Changes to a minibinder against a bacterial hydrogenase expression/formation protein

The chemical problem at this site was to cover hydrophobic side chains, carried mostly on loops, while accommodating the charged residues and backbone polar groups among them. The target was a bacterial hydrogenase expression/formation protein, and the binder was a helical design of 91 residues. Nothing was measured at the bench; all structures and effects on binding were computed.

Target sequence: MTEKQIIIMGVGNILFTDEGVGVRVVETLNEQYDFPANVKIVDGGVLGMNLLGTISEADYLIVVDAVRNDQAPGTLYRLKDEDIPKRILAKNSLHQVDLLEALTFCQALDKHPETVIIGIEPEDIKTVGLDMTYTVMKKMPAMVELVMIELDGLGVAPSSRKTGVEAGVKDHAVSRRPGVPKI

Starting binder: GRKFTELLAGRVLQQLAYFLKEEGADVTEEEMEELRSDKNKEKFKEDEEYREMLLEMGKEFAEAVLEIDPGNENPENMLAILELVEDYVSQ

In silico complex, binder last:
Amino acid sequence: MTEKQIIIMGVGNILFTDEGVGVRVVETLNEQYDFPANVKIVDGGVLGMNLLGTISEADYLIVVDAVRNDQAPGTLYRLKDEDIPKRILAKNSLHQVDLLEALTFCQALDKHPETVIIGIEPEDIKTVGLDMTYTVMKKMPAMVELVMIELDGLGVAPSSRKTGVEAGVKDHAVSRRPGVPKI
Amino acid sequence: GRKFTELLAGRVLQQLAYFLKEEGADVTEEEMEELRSDKNKEKFKEDEEYREMLLEMGKEFAEAVLEIDPGNENPENMLAILELVEDYVSQ
């Protein structure tokens, strides 16, 4: 029943304000929910080709990232397979280039996962800092919800670890935090 | 209080490695791999004396790069990152 492998990957550099939003979202998911064994939460960071093995194991890949698409900061995106233009991933961050290269390589090997990007238009990706802008930070709950909606569409019902918080998913057993990729 | 986490330590070391390579430090690929290794990440997180040594090396190199290339944002960002680490570990 859990034959399909699902990877939820946060991408970005937490040292540069909103550029870290993808990683922050998956940290939040990992802290607030327990996932079935076929779901893996991955901090993709800024390393692209190290991710090739991880990506190739997935049947479904949910990427969470800051996405520049010429909209107002805080705008949310859902970009599915054919809607993912290769250039929408920002060229001013090495992690987006490496992710695109890894996905392209997987496609050449006929091992390309079904991919969705849950994105947000950033306000600031240049300032050194661990805190996101208020504009992006206030959208964190919505981004978490969008990931949970994707999981629900894939038949996954993670369990909430914290009572009293509406998450849009069914509450189940507590489990251990999944591993963060090593550099 | 903010925590100096394994994630933060890993990102700082990764950024330091990229910075050293980008700015032409005399560092081999093997040395950069070791800098980013799990063993080094743990030492950077837990060993104050080692951490201070590494932060000072990074700051000295960044300052040297700024002296010869004053408009370069890379060393300015690196200095800010290293100062951020110092703030975290002092709390």
């Amino acid at each position: 029943m859990t034959e399909k492998q699902i990877i939820i990957m946060g991408v970005g550099n937490i040292l540069f304000t909103d550029e870290g939003v993808g990683v922050r979202v998956v940290e939040t998911l990992n802290e607030q929910y327990d996932f079935p064994a076929n779901v893996k939460i991955v901090d993709g960071g800024v390393l692209g080709m190290n991710l090739l093995g991880t990506i190739s194991e997935a049947d479904y890949l949910i990427v969470v990232d800051a996405v520049r698409n010429d909209q107002a900061p805080g705008t949310l995106y859902r970009l599915k397979d054919e809607d993912i233009p290769k250039r929408i991933l920002a060229k001013n961050s090495l992690h987006q280039v490496d992710l695109l290269e890894a996905l392209t390589f997987c496609q050449a090997l006929d091992k390309h996962p079904e991919t969705v990007i849950i994105g947000i238009e950033p306000e600031d990706i240049k300032t050194v800092g661990l805190d996101m802008t208020y504009t992006v930070m206030k959208k964190m709950p919505a981004m978490v919800e969008l990931v949970m909606i994707e999981l629900d569409g894939l038949g996954v019902a993670p369990s909430s670890r914290k009572t009293g918080v509406e998450a849009g998913v069914k509450d189940h057993a507590v489990s251990r935090r999944p591993g963060v990729p090593k550099i | 209080g903010r925590k100096f986490t394994e994630l933060l330590a890993g990102r700082v070391l990764q950024q330091l490695a990229y910075f050293l390579k980008e700015e032409g430090a005399d560092v081999t690929e093997e040395e950069m791999e070791e800098l980013r290794s799990d063993k080094n990440k743990e030492k950077f997180k837990e060993d104050e004396e080692y951490r201070e040594m590494l932060l000072e090396m990074g700051k000295e190199f960044a300052e040297a790069v700024l002296e010869i290339d004053p408009g370069n944002e890379n060393p300015e960002n690196m200095l800010a990152i290293l100062e951020l680490v110092e703030d975290y570990v002092s709390q």

The binder was modelled to engage mainly through two helices. On helix 1, L7 lay against target I14 and E27, R11 formed a salt bridge with target D43, and Q15 hydrogen bonded to target N13. On helix 5, N77, A80 and I81 together covered target L15, F16 and V128, while L84 and Y88 met target L130.

1. Against the target, the mutant with L to A at position 84 was predicted to perform far worse than the running best, then the starting design. The leucine had reached from helix 5 to target L130, and with alanine the binder could not be placed reliably. A methyl group was probably too short to maintain that hydrophobic contact.

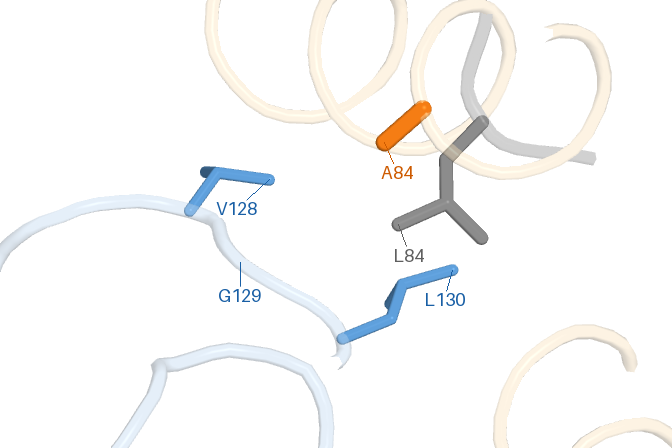
L to A at binder position 84, with the old side chain gray, the new one orange, and target V128, G129 and L130 blue. These views use one predicted model apiece and draw its polar contacts as dashes; the description keeps to bonds found in a majority of the models.

2. Owing to R to K at position 11, the modelled complex weakened. The lysine kept the salt bridge to target D43 and the packing against I14 and L15, and added a hydrogen bond to the backbone of target G12 as the binder shifted. These contacts did not explain the loss, but positive charge alone was apparently no substitute for arginine.

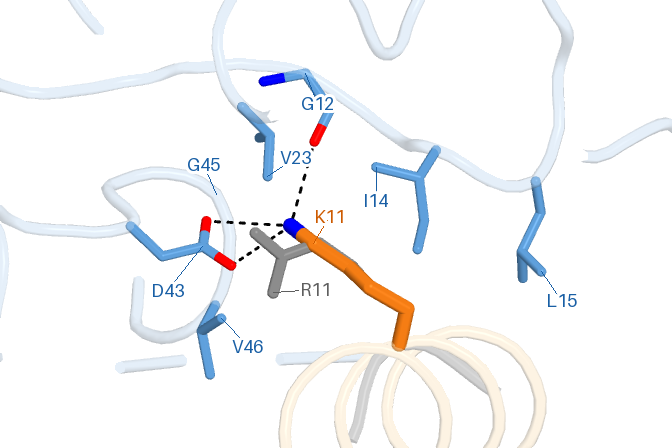
R to K at binder position 11 among target G12, I14, L15 and D43, with the old binder laid onto the new pose.

3. Changing R to E at position 36 was expected to leave the binder about as able to bind as before. Neither side chain made lasting contact with the target from helix 2, which probably explained why a charge reversal mattered so little. The change was not kept.

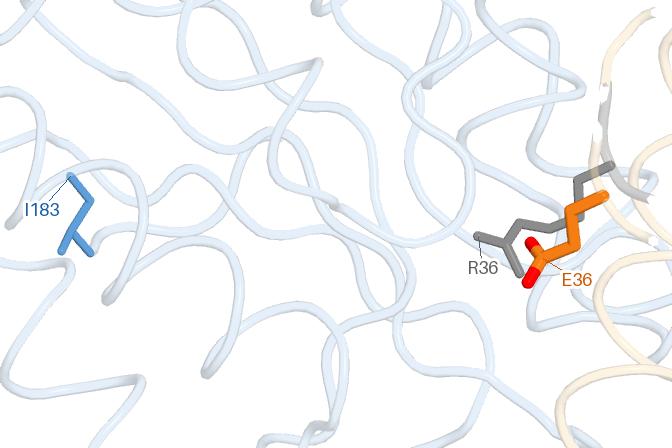
R to E at binder position 36, shown with target I183.

4. For D to E at position 38, predicted binding was essentially flat. The binder moved on the target, but this helix 3 residue stayed out of the interface with either acid, and the starting design remained the running best.

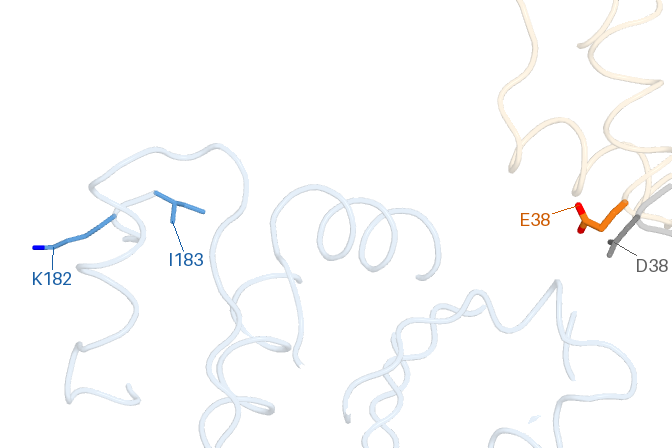
D to E at binder position 38, shown with target K182 and I183.

5. The mutant with R to Q at position 2, L to T at position 7 and L to A at position 84 was computed to perform far worse than the running best. No dependable binding arrangement emerged. The old residues had supplied a salt bridge to target D131 and packing against target I14, E27 and L130. Since the alanine had been very damaging alone, the other changes could not be judged.

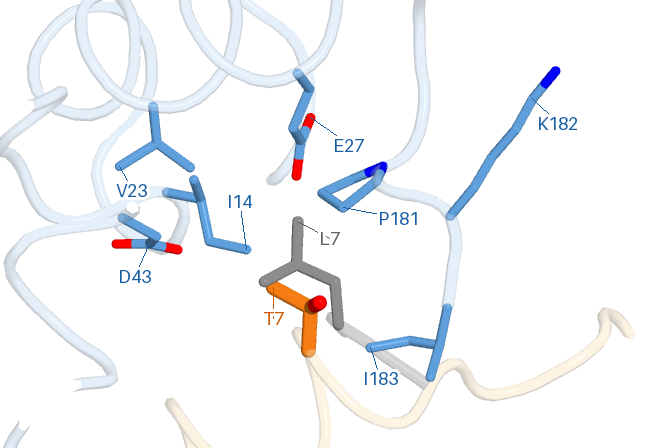
L to T at binder position 7, shown with target I14, V23, E27 and D43.

6. With G to I at position 10, R to Q at position 11, Y to P at position 18 and K to I at position 41, the predicted complex weakened greatly and its geometry became uncertain. Of these binder residues, only R11 had steadily touched the target. Losing its salt bridge to target D43 may have contributed, as may placing a proline, which lacks a backbone hydrogen bond donor, in helix 1.

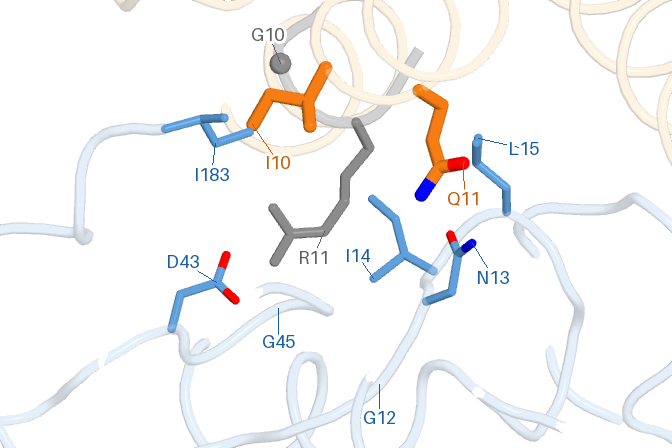
R to Q at binder position 11 and G to I at position 10, laid onto the earlier pose, with target I14, L15 and D43.

7. Changing E to Q at position 6, L to H at position 7, G to V at position 10 and K to Q at position 41 was expected to leave the binder much less able to bind. It found no convincing seat. Only L7 had been an interface residue, and polar histidine may have suited target I14 poorly, though added bulk at position 10 was another possible cause.

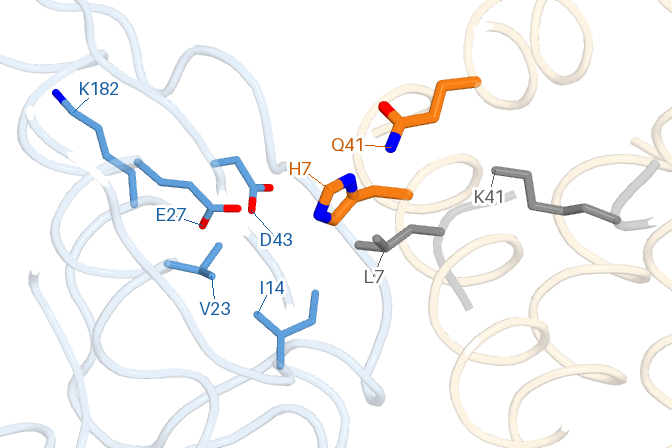
L to H at binder position 7 and K to Q at position 41, shown with target I14, V23 and E27.

8. For A to I at position 80, predicted binding was sharply down. The alanine on helix 5 had rested against target V128, whereas the mutant gave no trustworthy complex. The likely reading was that this close approach left no room for a larger, branched side chain.

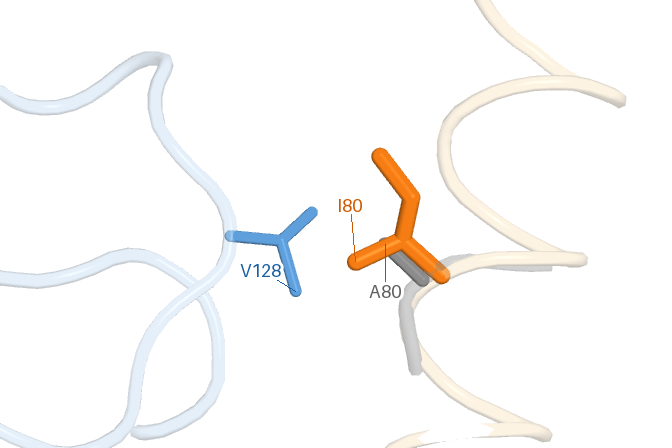
A to I at binder position 80, shown with target V128.

9. The mutant with S to V at position 37, D to E at position 38, I to L at position 81 and L to H at position 84 was predicted to fare far worse than the running best, and its placement was unresolved. Binder I81 had fitted against target L15, F16 and V128, and L84 against target L130. Altered shape and polarity on this hydrophobic face seemed the likeliest cause, since positions 37 and 38 had made no steady contact.

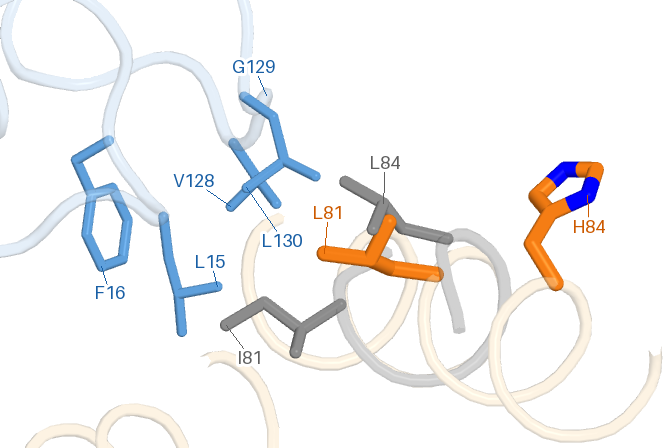
I to L at binder position 81 and L to H at position 84, shown with target L15, F16, V128 and L130.

10. Owing to R to Y at position 11, Q to E at position 14, Y to F at position 18 and D to N at position 38, the modelled complex strengthened. Binder Y11 traded the salt bridge for hydrogen bonds to target D43 and the G12 backbone, and extended its packing from target I14 and L15 to N13, D43, G45 and V46. A ring tipped with a hydroxyl plausibly suited this partly polar surface. Binder F18 also gained contact with target L94, while position 14 stayed against target V46 and position 38 remained uninvolved. No change was isolated, and all four were carried forward.

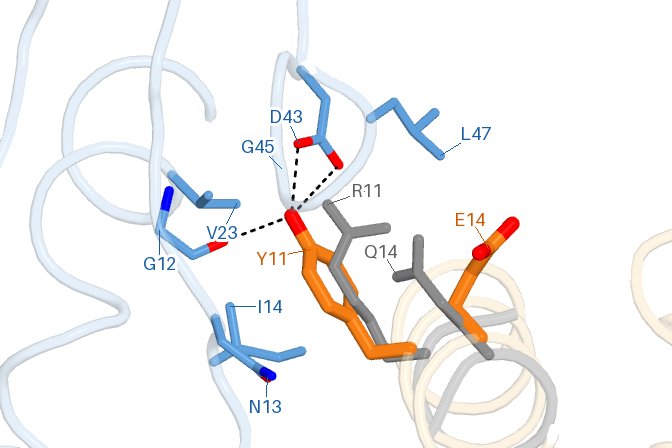
R to Y at binder position 11 and Q to E at position 14, shown with target G12, N13, I14, D43 and G45.

11. Changing L to E at position 8, A to V at position 9 and K to R at position 43 was expected to leave the binder better able to bind. On helix 1, E8 kept the leucine's contact with target L130 and added packing against I14 and a salt bridge to target R24. That pairing was a plausible but unproven source of the gain, as the other two positions made no lasting contact. The binder shifted, bringing its F4 onto target L130, its R2 near the like charge of target R24, and its L84 away from target G129. This became the running best.

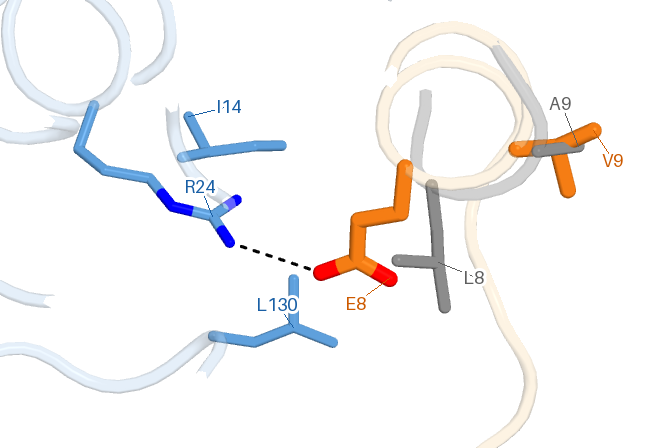
L to E at binder position 8 and A to V at position 9, with target I14, R24 and L130 and the old binder laid onto the new pose.

12. For F to L at position 4, predicted binding was up. In this binder loop the phenylalanine had leaned on target L130, which the leucine only grazed. Elsewhere, binder L7 gained target V23 and binder L84 regained target G129, so the smaller residue may have let both helices settle more closely. The change was kept.

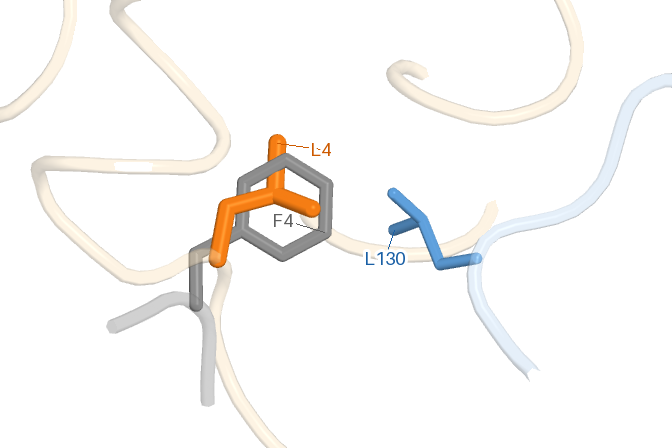
F to L at binder position 4, shown with target L130.

13. The mutant with E to V at position 6, E to N at position 22, N to K at position 38 and L to R at position 84 was computed to perform worse than the running best. Only position 84 touched the target, and arginine there left target G129 and L130 for V128, perhaps because a charge suited the leucine's site poorly. As the binder moved, Q15 lost its hydrogen bond to target N13 and N77 lost target V128. New contacts, including a salt bridge from binder R2 to target D131, apparently did not compensate.

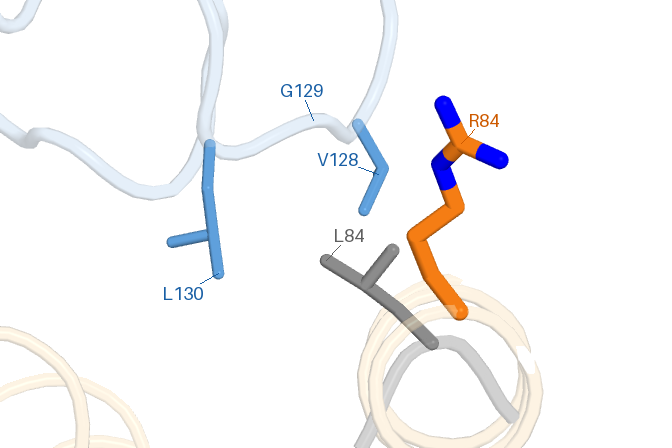
L to R at binder position 84, shown with target V128, G129 and L130.

14. With L to F at position 7, N to Q at position 77 and L to Y at position 84, the predicted complex weakened. Both rings kept the old contacts: F7 added target E27 and D43, and Y84 added target V128 and a hydrogen bond to the L130 backbone. However, binder positions 77 and 80 both lost target V128. The larger side chains may have gained their contacts at the expense of the close fit of helix 5.

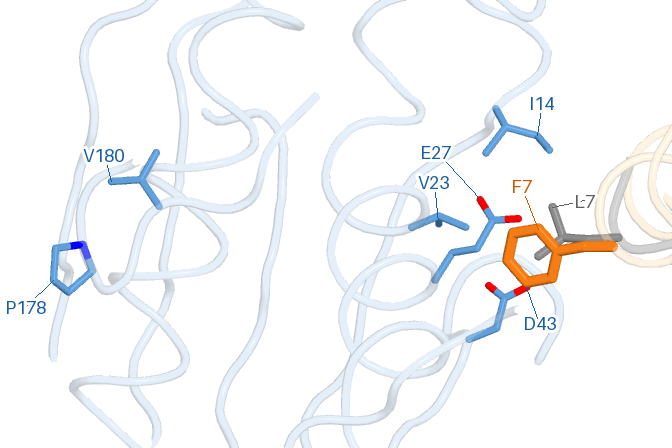
L to F at binder position 7, shown with target I14, V23, E27 and D43.

15. Changing E to L at position 8, F to L at position 18, N to W at position 77 and L to I at position 84 was expected to leave the binder far less able to bind. No well-defined complex resulted. The changes removed the acid paired with target R24 and the ring against target L94, added bulk beside target F16 and V128, and altered the branching at target L130. Any of these could have contributed.

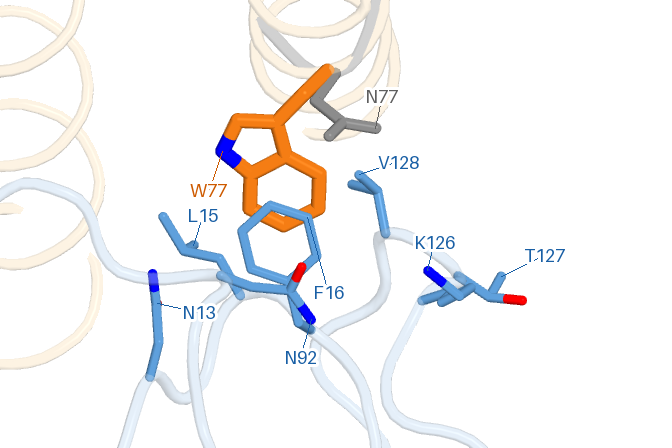
N to W at binder position 77, laid onto the earlier pose, with target L15, F16, K126 and V128.

16. For T to A at position 5, L to S at position 7 and Q to M at position 15, predicted binding was down. Position 5 stayed out of contact, but serine gave up target I14 and V23 and merely brushed E27. Methionine kept target L15 and reached L94, at the cost of the hydrogen bond to N13. The binder shifted, and its Y11 lost target V23. Either the lost packing or the lost hydrogen bond could have been responsible.

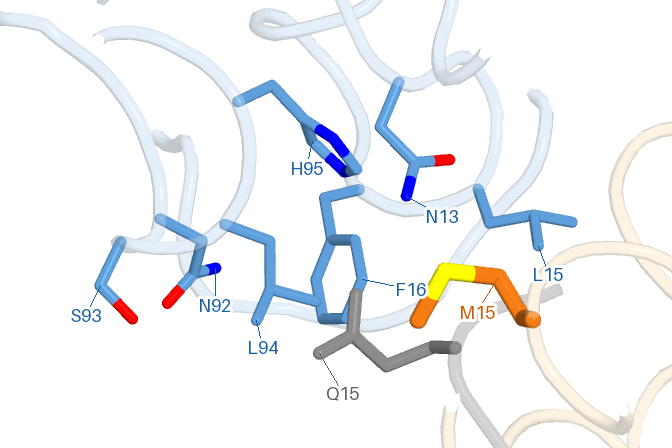
Q to M at binder position 15, shown with target N13, L15 and L94.

The best design overall was mutant 12, which retained the changes of mutants 10 and 11. Its interface was modelled with confidence, and it was predicted to bind far better than the starting design.

Final binder: GRKLTELEVGYVLEQLAFFLKEEGADVTEEEMEELRSNKNKERFKEDEEYREMLLEMGKEFAEAVLEIDPGNENPENMLAILELVEDYVSQ

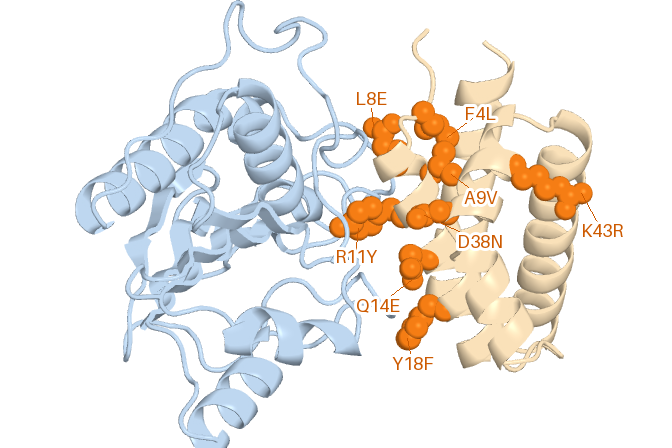
The whole final complex, with the target pale blue, the binder pale orange and the side chains that differ from the start as orange spheres.

On binder helix 1, the predictions favored leucine at position 7 against target I14 and V23, glutamate at 8 opposite target R24, tyrosine at 11 reaching target D43, glutamine at 15 for target N13, and phenylalanine at 18 against target L94. These preferences rested largely on combined changes. On helix 5, they favored a close fit over target L15, F16 and V128 to L130, made by binder N77, a small A80, aliphatic I81 and L84, and Y88, which was never varied. Single changes supported leucine over phenylalanine at position 4, and argued against lysine at 11, branched bulk at 80 and truncation at 84. Every mutant that replaced binder L7 or L84 was predicted to bind less well, even when it made new contacts.